The starting design is a nanobody modelled against a translation elongation factor KOW-like domain-containing protein from Oceanospirillaceae.

Nanobody sequence: QVQLQESGGGLVQAGGSLRLSCAVSGITIDDSPMYWYRQAPGKQRELVAIIYSASYTPYADSAKGRFTISRDNTKNTVYLQMDNLKPEDTAVYYCNAFSHTTDYWGQGTQVTVSS

Target sequence: MKVTSHVQREQGEWILHTVMVEGCDVPFKFKRKGKYQSLKGARVNMTYYSGQEVVAGMNFEVMKVVRIKRG

Residues are numbered sequentially along each chain, not by an antibody scheme. All structures are computed, and the binding effects estimated from them have not been tested by experiment.

The nanobody's CDR2 lays Y52 over target M20, P27 and F60, and Y56 along target D25 to P27, while framework L47 and A60 cover target M58. In CDR3, F98 rests on target V7 and R9, D103 forms a salt bridge with that arginine, and H100 pairs backbone to backbone with target Q8. In CDR1, D31 forms a salt bridge with target K40.

The first design, P33K with T101N, is expected to reduce affinity. In the parent, the best design so far, P33 grazes target S5 and V7, and T101 lies against target Q8 and K35. The variant cannot be placed reliably, so the responsible mutation is unknown.

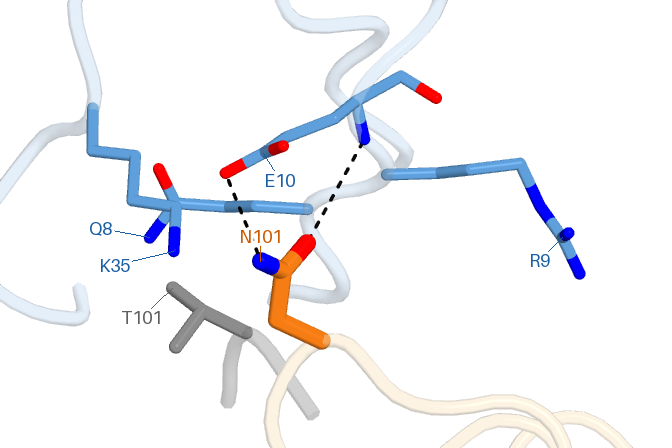
T101N beside target Q8, R9, E10 and K35, with the old side chain gray, the new one orange and target residues blue. Here and below, any dashes link polar atoms that lie close in one sampled model; some don't hold up in repeat predictions, and the text doesn't count them.

Y59F with T101S is predicted to be helpful, and both pass into the new parent. Binder position 59 only brushes target M58 with either ring, and the smaller S101 retains just a light touch on target K35. Elsewhere, binder Y35 gains contact with target R9 and F98 with target Q8, while D31 and Y52 lose hydrogen bonds. These mixed changes do not clearly explain the gain.

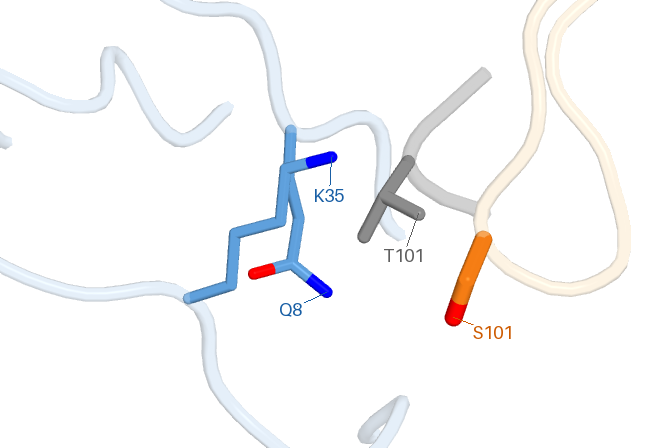
T101S beside target Q8 and K35.

Combining Y35L, F98Y and D103A is predicted to be harmful. Y98 adds a hydrogen bond to target R9, but L35 no longer lies against that arginine and A103 cannot form the salt bridge. The new bond probably fails to repay these losses, and the parent stays.

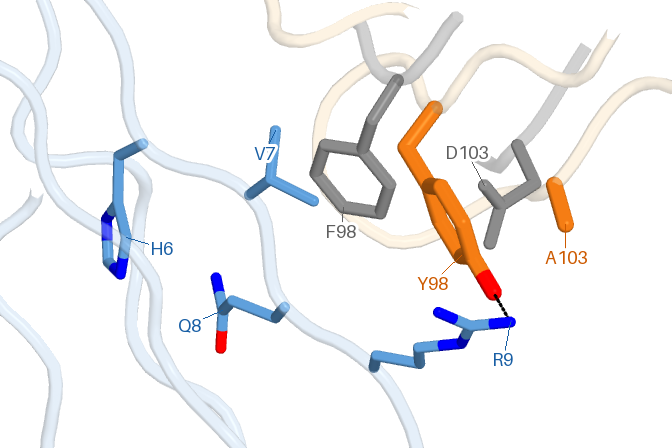
F98Y and D103A with target H6 to R9.

P33A, Y35L and F98D are expected to reduce affinity greatly, and no dependable binding mode emerges. The parent's F98 covers target V7 and Q8, and P33 meets target V7 and M20, so smaller side chains and a carboxylate may suit this largely nonpolar patch poorly.

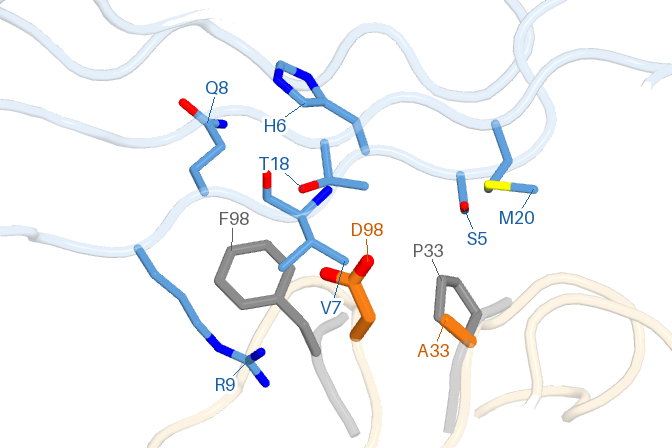
F98D and P33A, overlaid on the parent's pose, near target V7, Q8, R9 and M20.

A large predicted loss of affinity follows P33F, Y56L and D103F, with the nanobody's placement uncertain. Leucine cannot reproduce the hydrogen bond from Y56 to the backbone of target E61, nor phenylalanine the salt bridge from D103 to target R9. Either could matter, as could the extra bulk at 33.

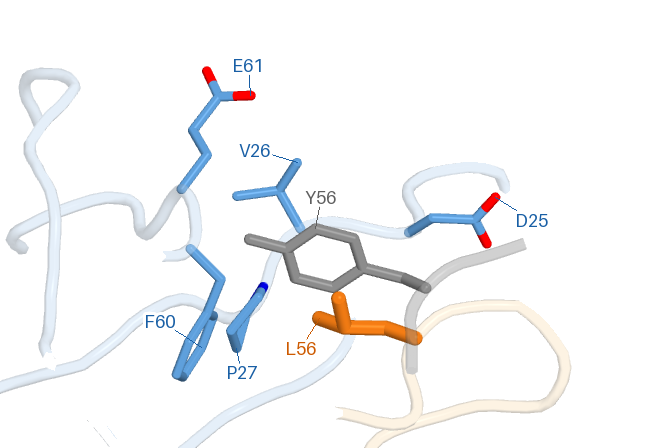
Y56L beside target D25 to P27, F60 and E61.

D31S, S32K and Y52L are predicted to be very harmful, leaving no reliable complex. The parent's D31 and S32 only skim the target, whereas Y52 lies on target M20, P27 and F60. Loss of that ring is a plausible cause, although K32 might also repel target K40.

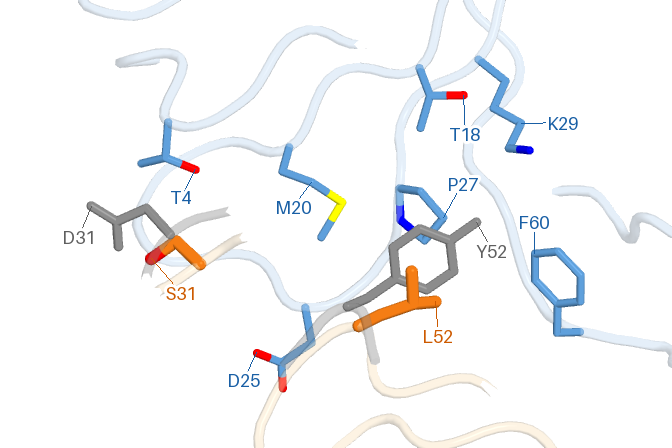
Y52L and D31S with target T4, M20, P27 and F60.

With D31E, Y52L and F98L, affinity is again expected to fall sharply. The design removes rings from both the target's M20 patch and its V7 patch, but lacks a trustworthy model that could separate their effects.

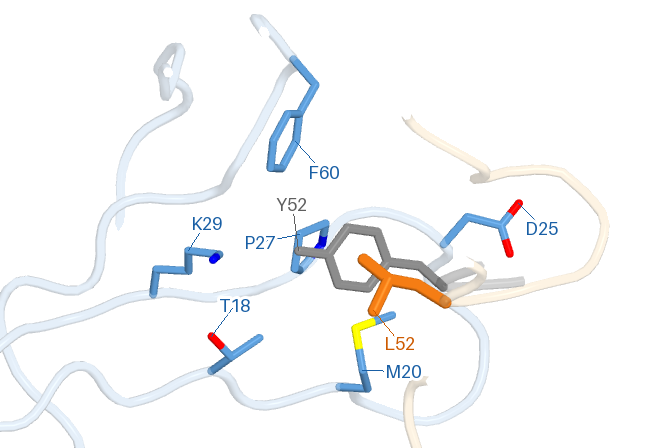
Y52L, superimposed on the parent's pose, near target M20, P27 and F60.

P33I, Y52L and P58G are also predicted to be strongly harmful, and the orientation is unresolved. Besides removing the ring at 52, they replace a rigid proline resting on target F60 with flexible glycine. The recurrence of Y52L suggests, without isolating it, that leucine is a poor substitute here.

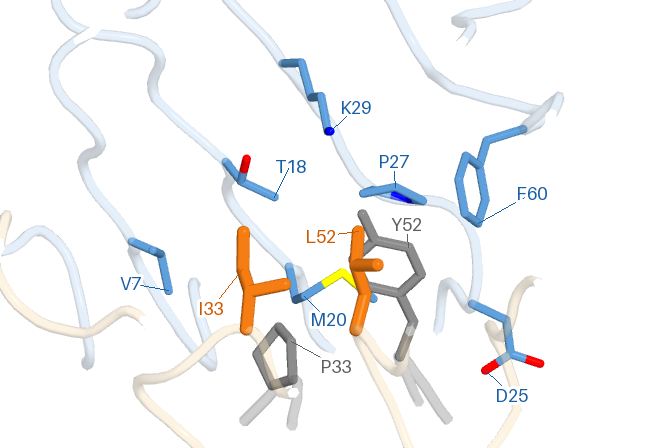
Y52L and P33I with target V7, M20, P27 and F60.

The design carrying S32V, Y35F and Y52R is expected to lose much affinity. Its contacts cannot be assigned, but R52 would bring a positive charge onto a hydrophobic surface near target K29, which is probably unfavorable.

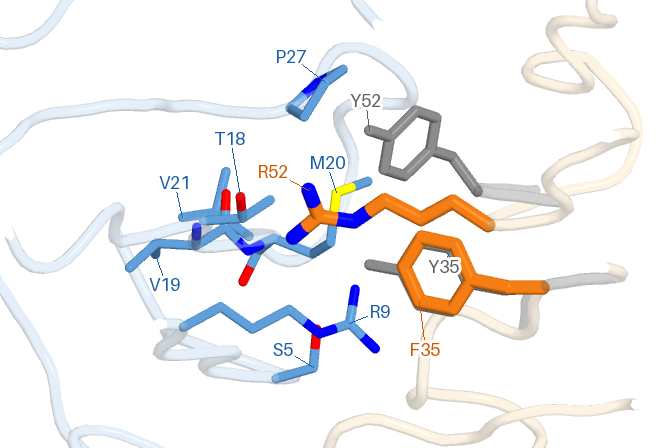
Y52R and Y35F, laid onto the parent's pose, near target R9, M20 and P27.

Together, S32N, P58M and D103H are predicted to do considerable harm. The parent's P58 contacts target F60, and D103 pairs with target R9. Changing both might disturb separate parts of the interface, though no settled pose is available to confirm this.

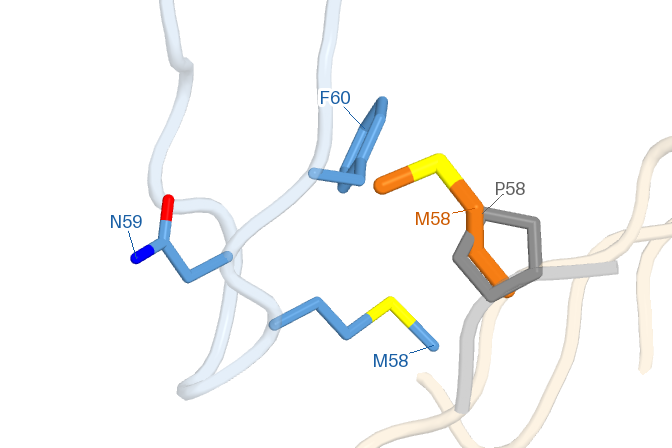
P58M, overlaid on the parent's pose, beside target M58, N59 and F60.

Y35R, Y52D and F98Y are expected to reduce affinity severely, and yield no credible arrangement. In the parent's geometry, R35 would face the like charge of target R9, and D52 would sit against nonpolar target M20, P27 and F60. Both are likely mismatches.

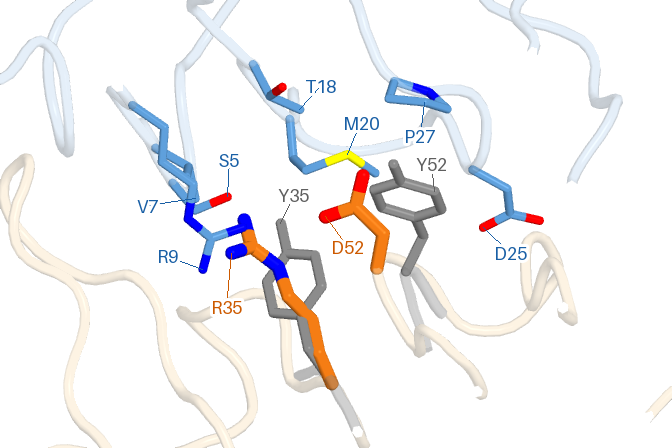
Y52D and Y35R, placed on the parent's pose, near target R9, M20 and P27.

For Y52D, P58N and F98L, the prediction is likewise very harmful. The variant has no well-defined position, perhaps because Y52 and P58, which both cover target F60 in the parent, become small polar residues.

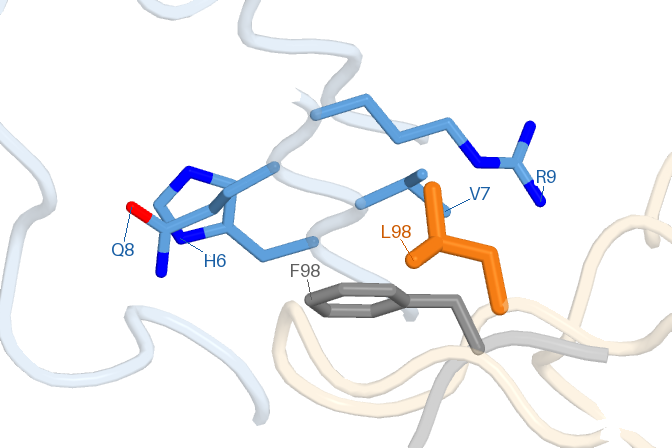
F98L, superimposed on the parent's pose, beside target H6 to R9.

P33V, Y52F and F98L are expected to enhance affinity greatly, and all three are carried forward. F52 keeps the contacts with target M20, P27 and F60, suggesting that the ring matters more than the hydroxyl. V33 holds target V7 while releasing M20, and L98 spans target V7, Q8 and R9. Binder D31 also regains its salt bridge to target K40. No single mutation can be credited, but L98 is evidently acceptable in this setting, which points to its companions in the earlier losses.

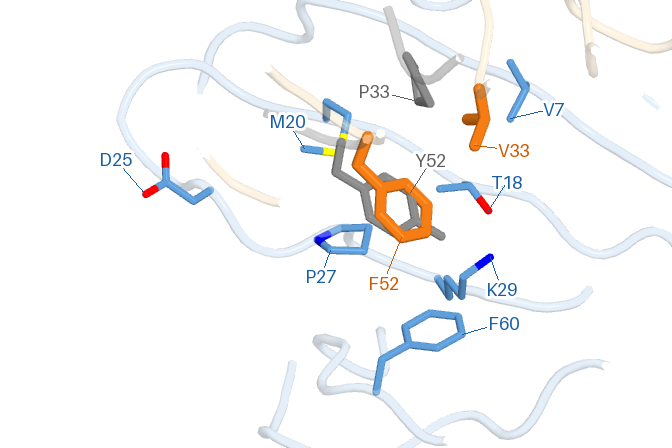
Y52F and P33V with target V7, M20, P27 and F60.

Against this new parent, Y56L with N96H is predicted to be very harmful. L56 still touches target D25 and P27 but loses the hydrogen bond to the target's E61 backbone. Binder position 96 remains marginal to target R9, while Y35 loses its hydrogen bond to that arginine and I50 leaves target F60. The cost may therefore be spread across the interface.

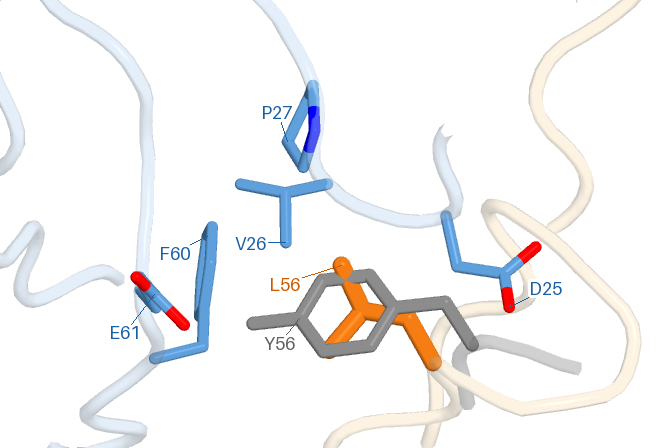
Y56L among target D25 to P27, F60 and E61.

I50V, Y56S and L98F should reduce predicted affinity steeply, and give no reliable pose. The parent's I50 covers target M58 and F60, and Y56 lines target D25 and P27. Since earlier parents accommodate F98, shortening these two CDR2 side chains is the likelier cause.

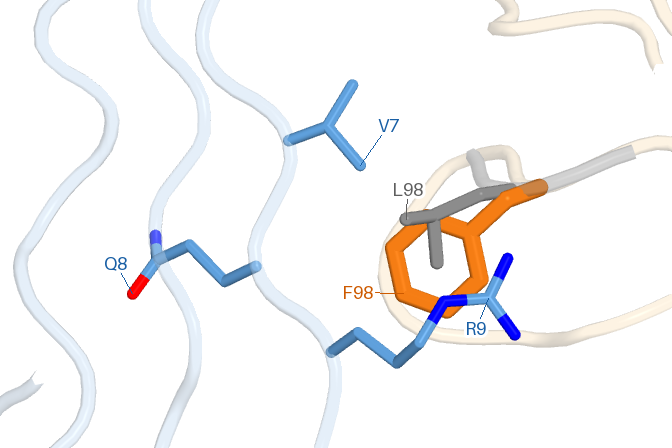
L98F beside target V7, Q8 and R9.

A large drop in affinity is expected from Y56W with L98K, whose binding mode is uncertain. Tryptophan may not fit where Y56 reaches the backbone of target E61, and lysine would put a positive charge beside target R9.

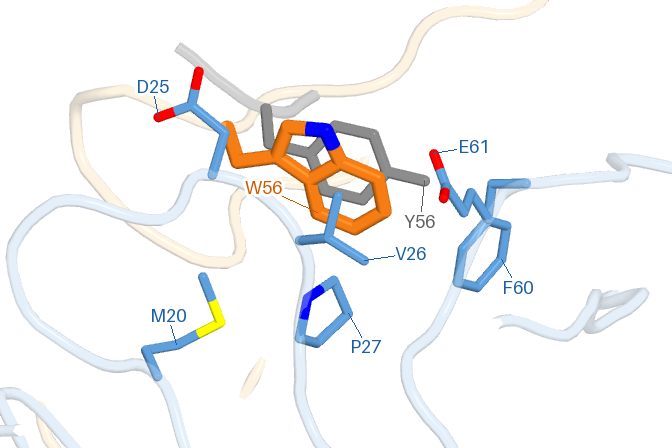
Y56W near target M20, D25 to P27, F60 and E61.

S55R, Y56H and D103N are predicted to be harmless but bring no clear gain, so the parent is retained. H56 preserves the bond to the target's E61 backbone and lies against target D25 to P27 and F60. R55 contacts target D25 without the serine's hydrogen bond. N103 gives up the salt bridge to target R9, which thus appears dispensable in this combination.

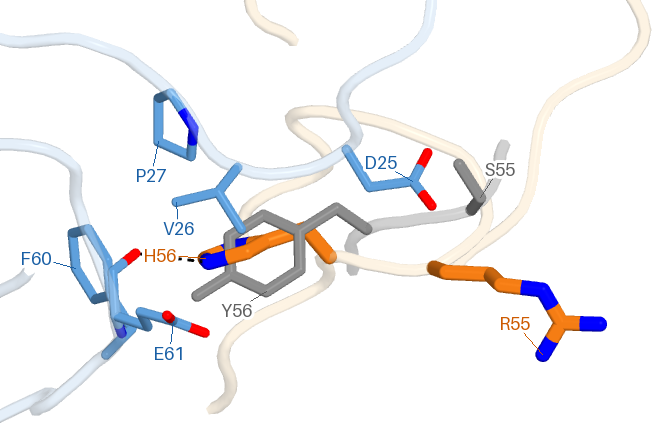
Y56H and S55R with target D25 to P27, F60 and E61.

T28S, F52Y and H100G are expected to enhance affinity and are adopted. The restored Y52 keeps the ring's contacts, extends to target T18 and K29, and hydrogen bonds to that lysine. G100 sheds the histidine's side-chain contacts yet keeps the backbone pairing with target Q8, and binder position 28 has no steady contact before or after. The added hydroxyl is a plausible contributor, though it is not tested alone.

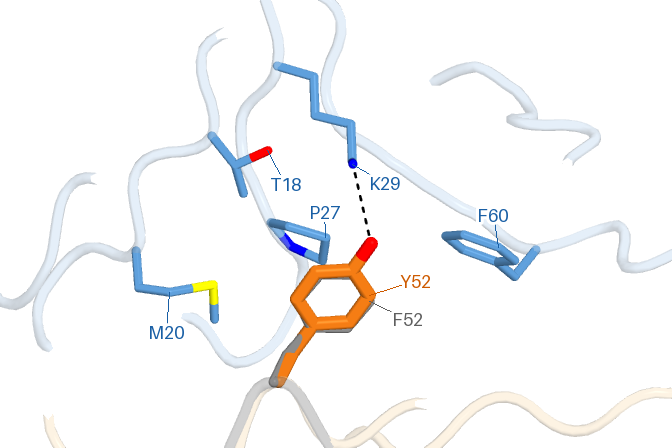
F52Y among target T18, M20, P27, K29 and F60.

This last design is the best overall, with a confidently modelled interface and predicted affinity far above the start. It carries T28S, P33V, Y59F, F98L, H100G and T101S.

Final sequence: QVQLQESGGGLVQAGGSLRLSCAVSGISIDDSVMYWYRQAPGKQRELVAIIYSASYTPFADSAKGRFTISRDNTKNTVYLQMDNLKPEDTAVYYCNALSGSTDYWGQGTQVTVSS

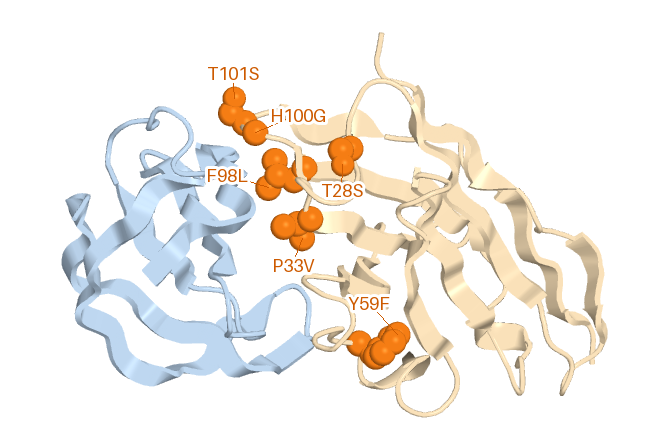
The final complex, with the target pale blue, the binder pale orange and side chains that differ from the start as orange spheres.

The predictions favor an aromatic ring at binder position 52 over target M20, P27 and F60, with tyrosine also able to bond to target K29. At binder 56, they favor tyrosine or histidine, rings that hydrogen bond to the target's E61 backbone. Nonpolar binder L47, I50, P58 and A60 complete the cover of target V55, M58 and F60.

Along the target's V7 to R9 strand, the preferred design has medium-sized hydrophobic residues, V33 and L98, with Y35 and D103 engaging target R9, although the salt bridge can be spared. Binder position 100 seems to need only its backbone bond to target Q8, and D31 complements target K40. Because mutations always come in groups, the cautions are inferences: the predictions disfavor nonaromatic residues at binder 52, leucine, serine or tryptophan at 56, and charged side chains at 33, 35 or 98.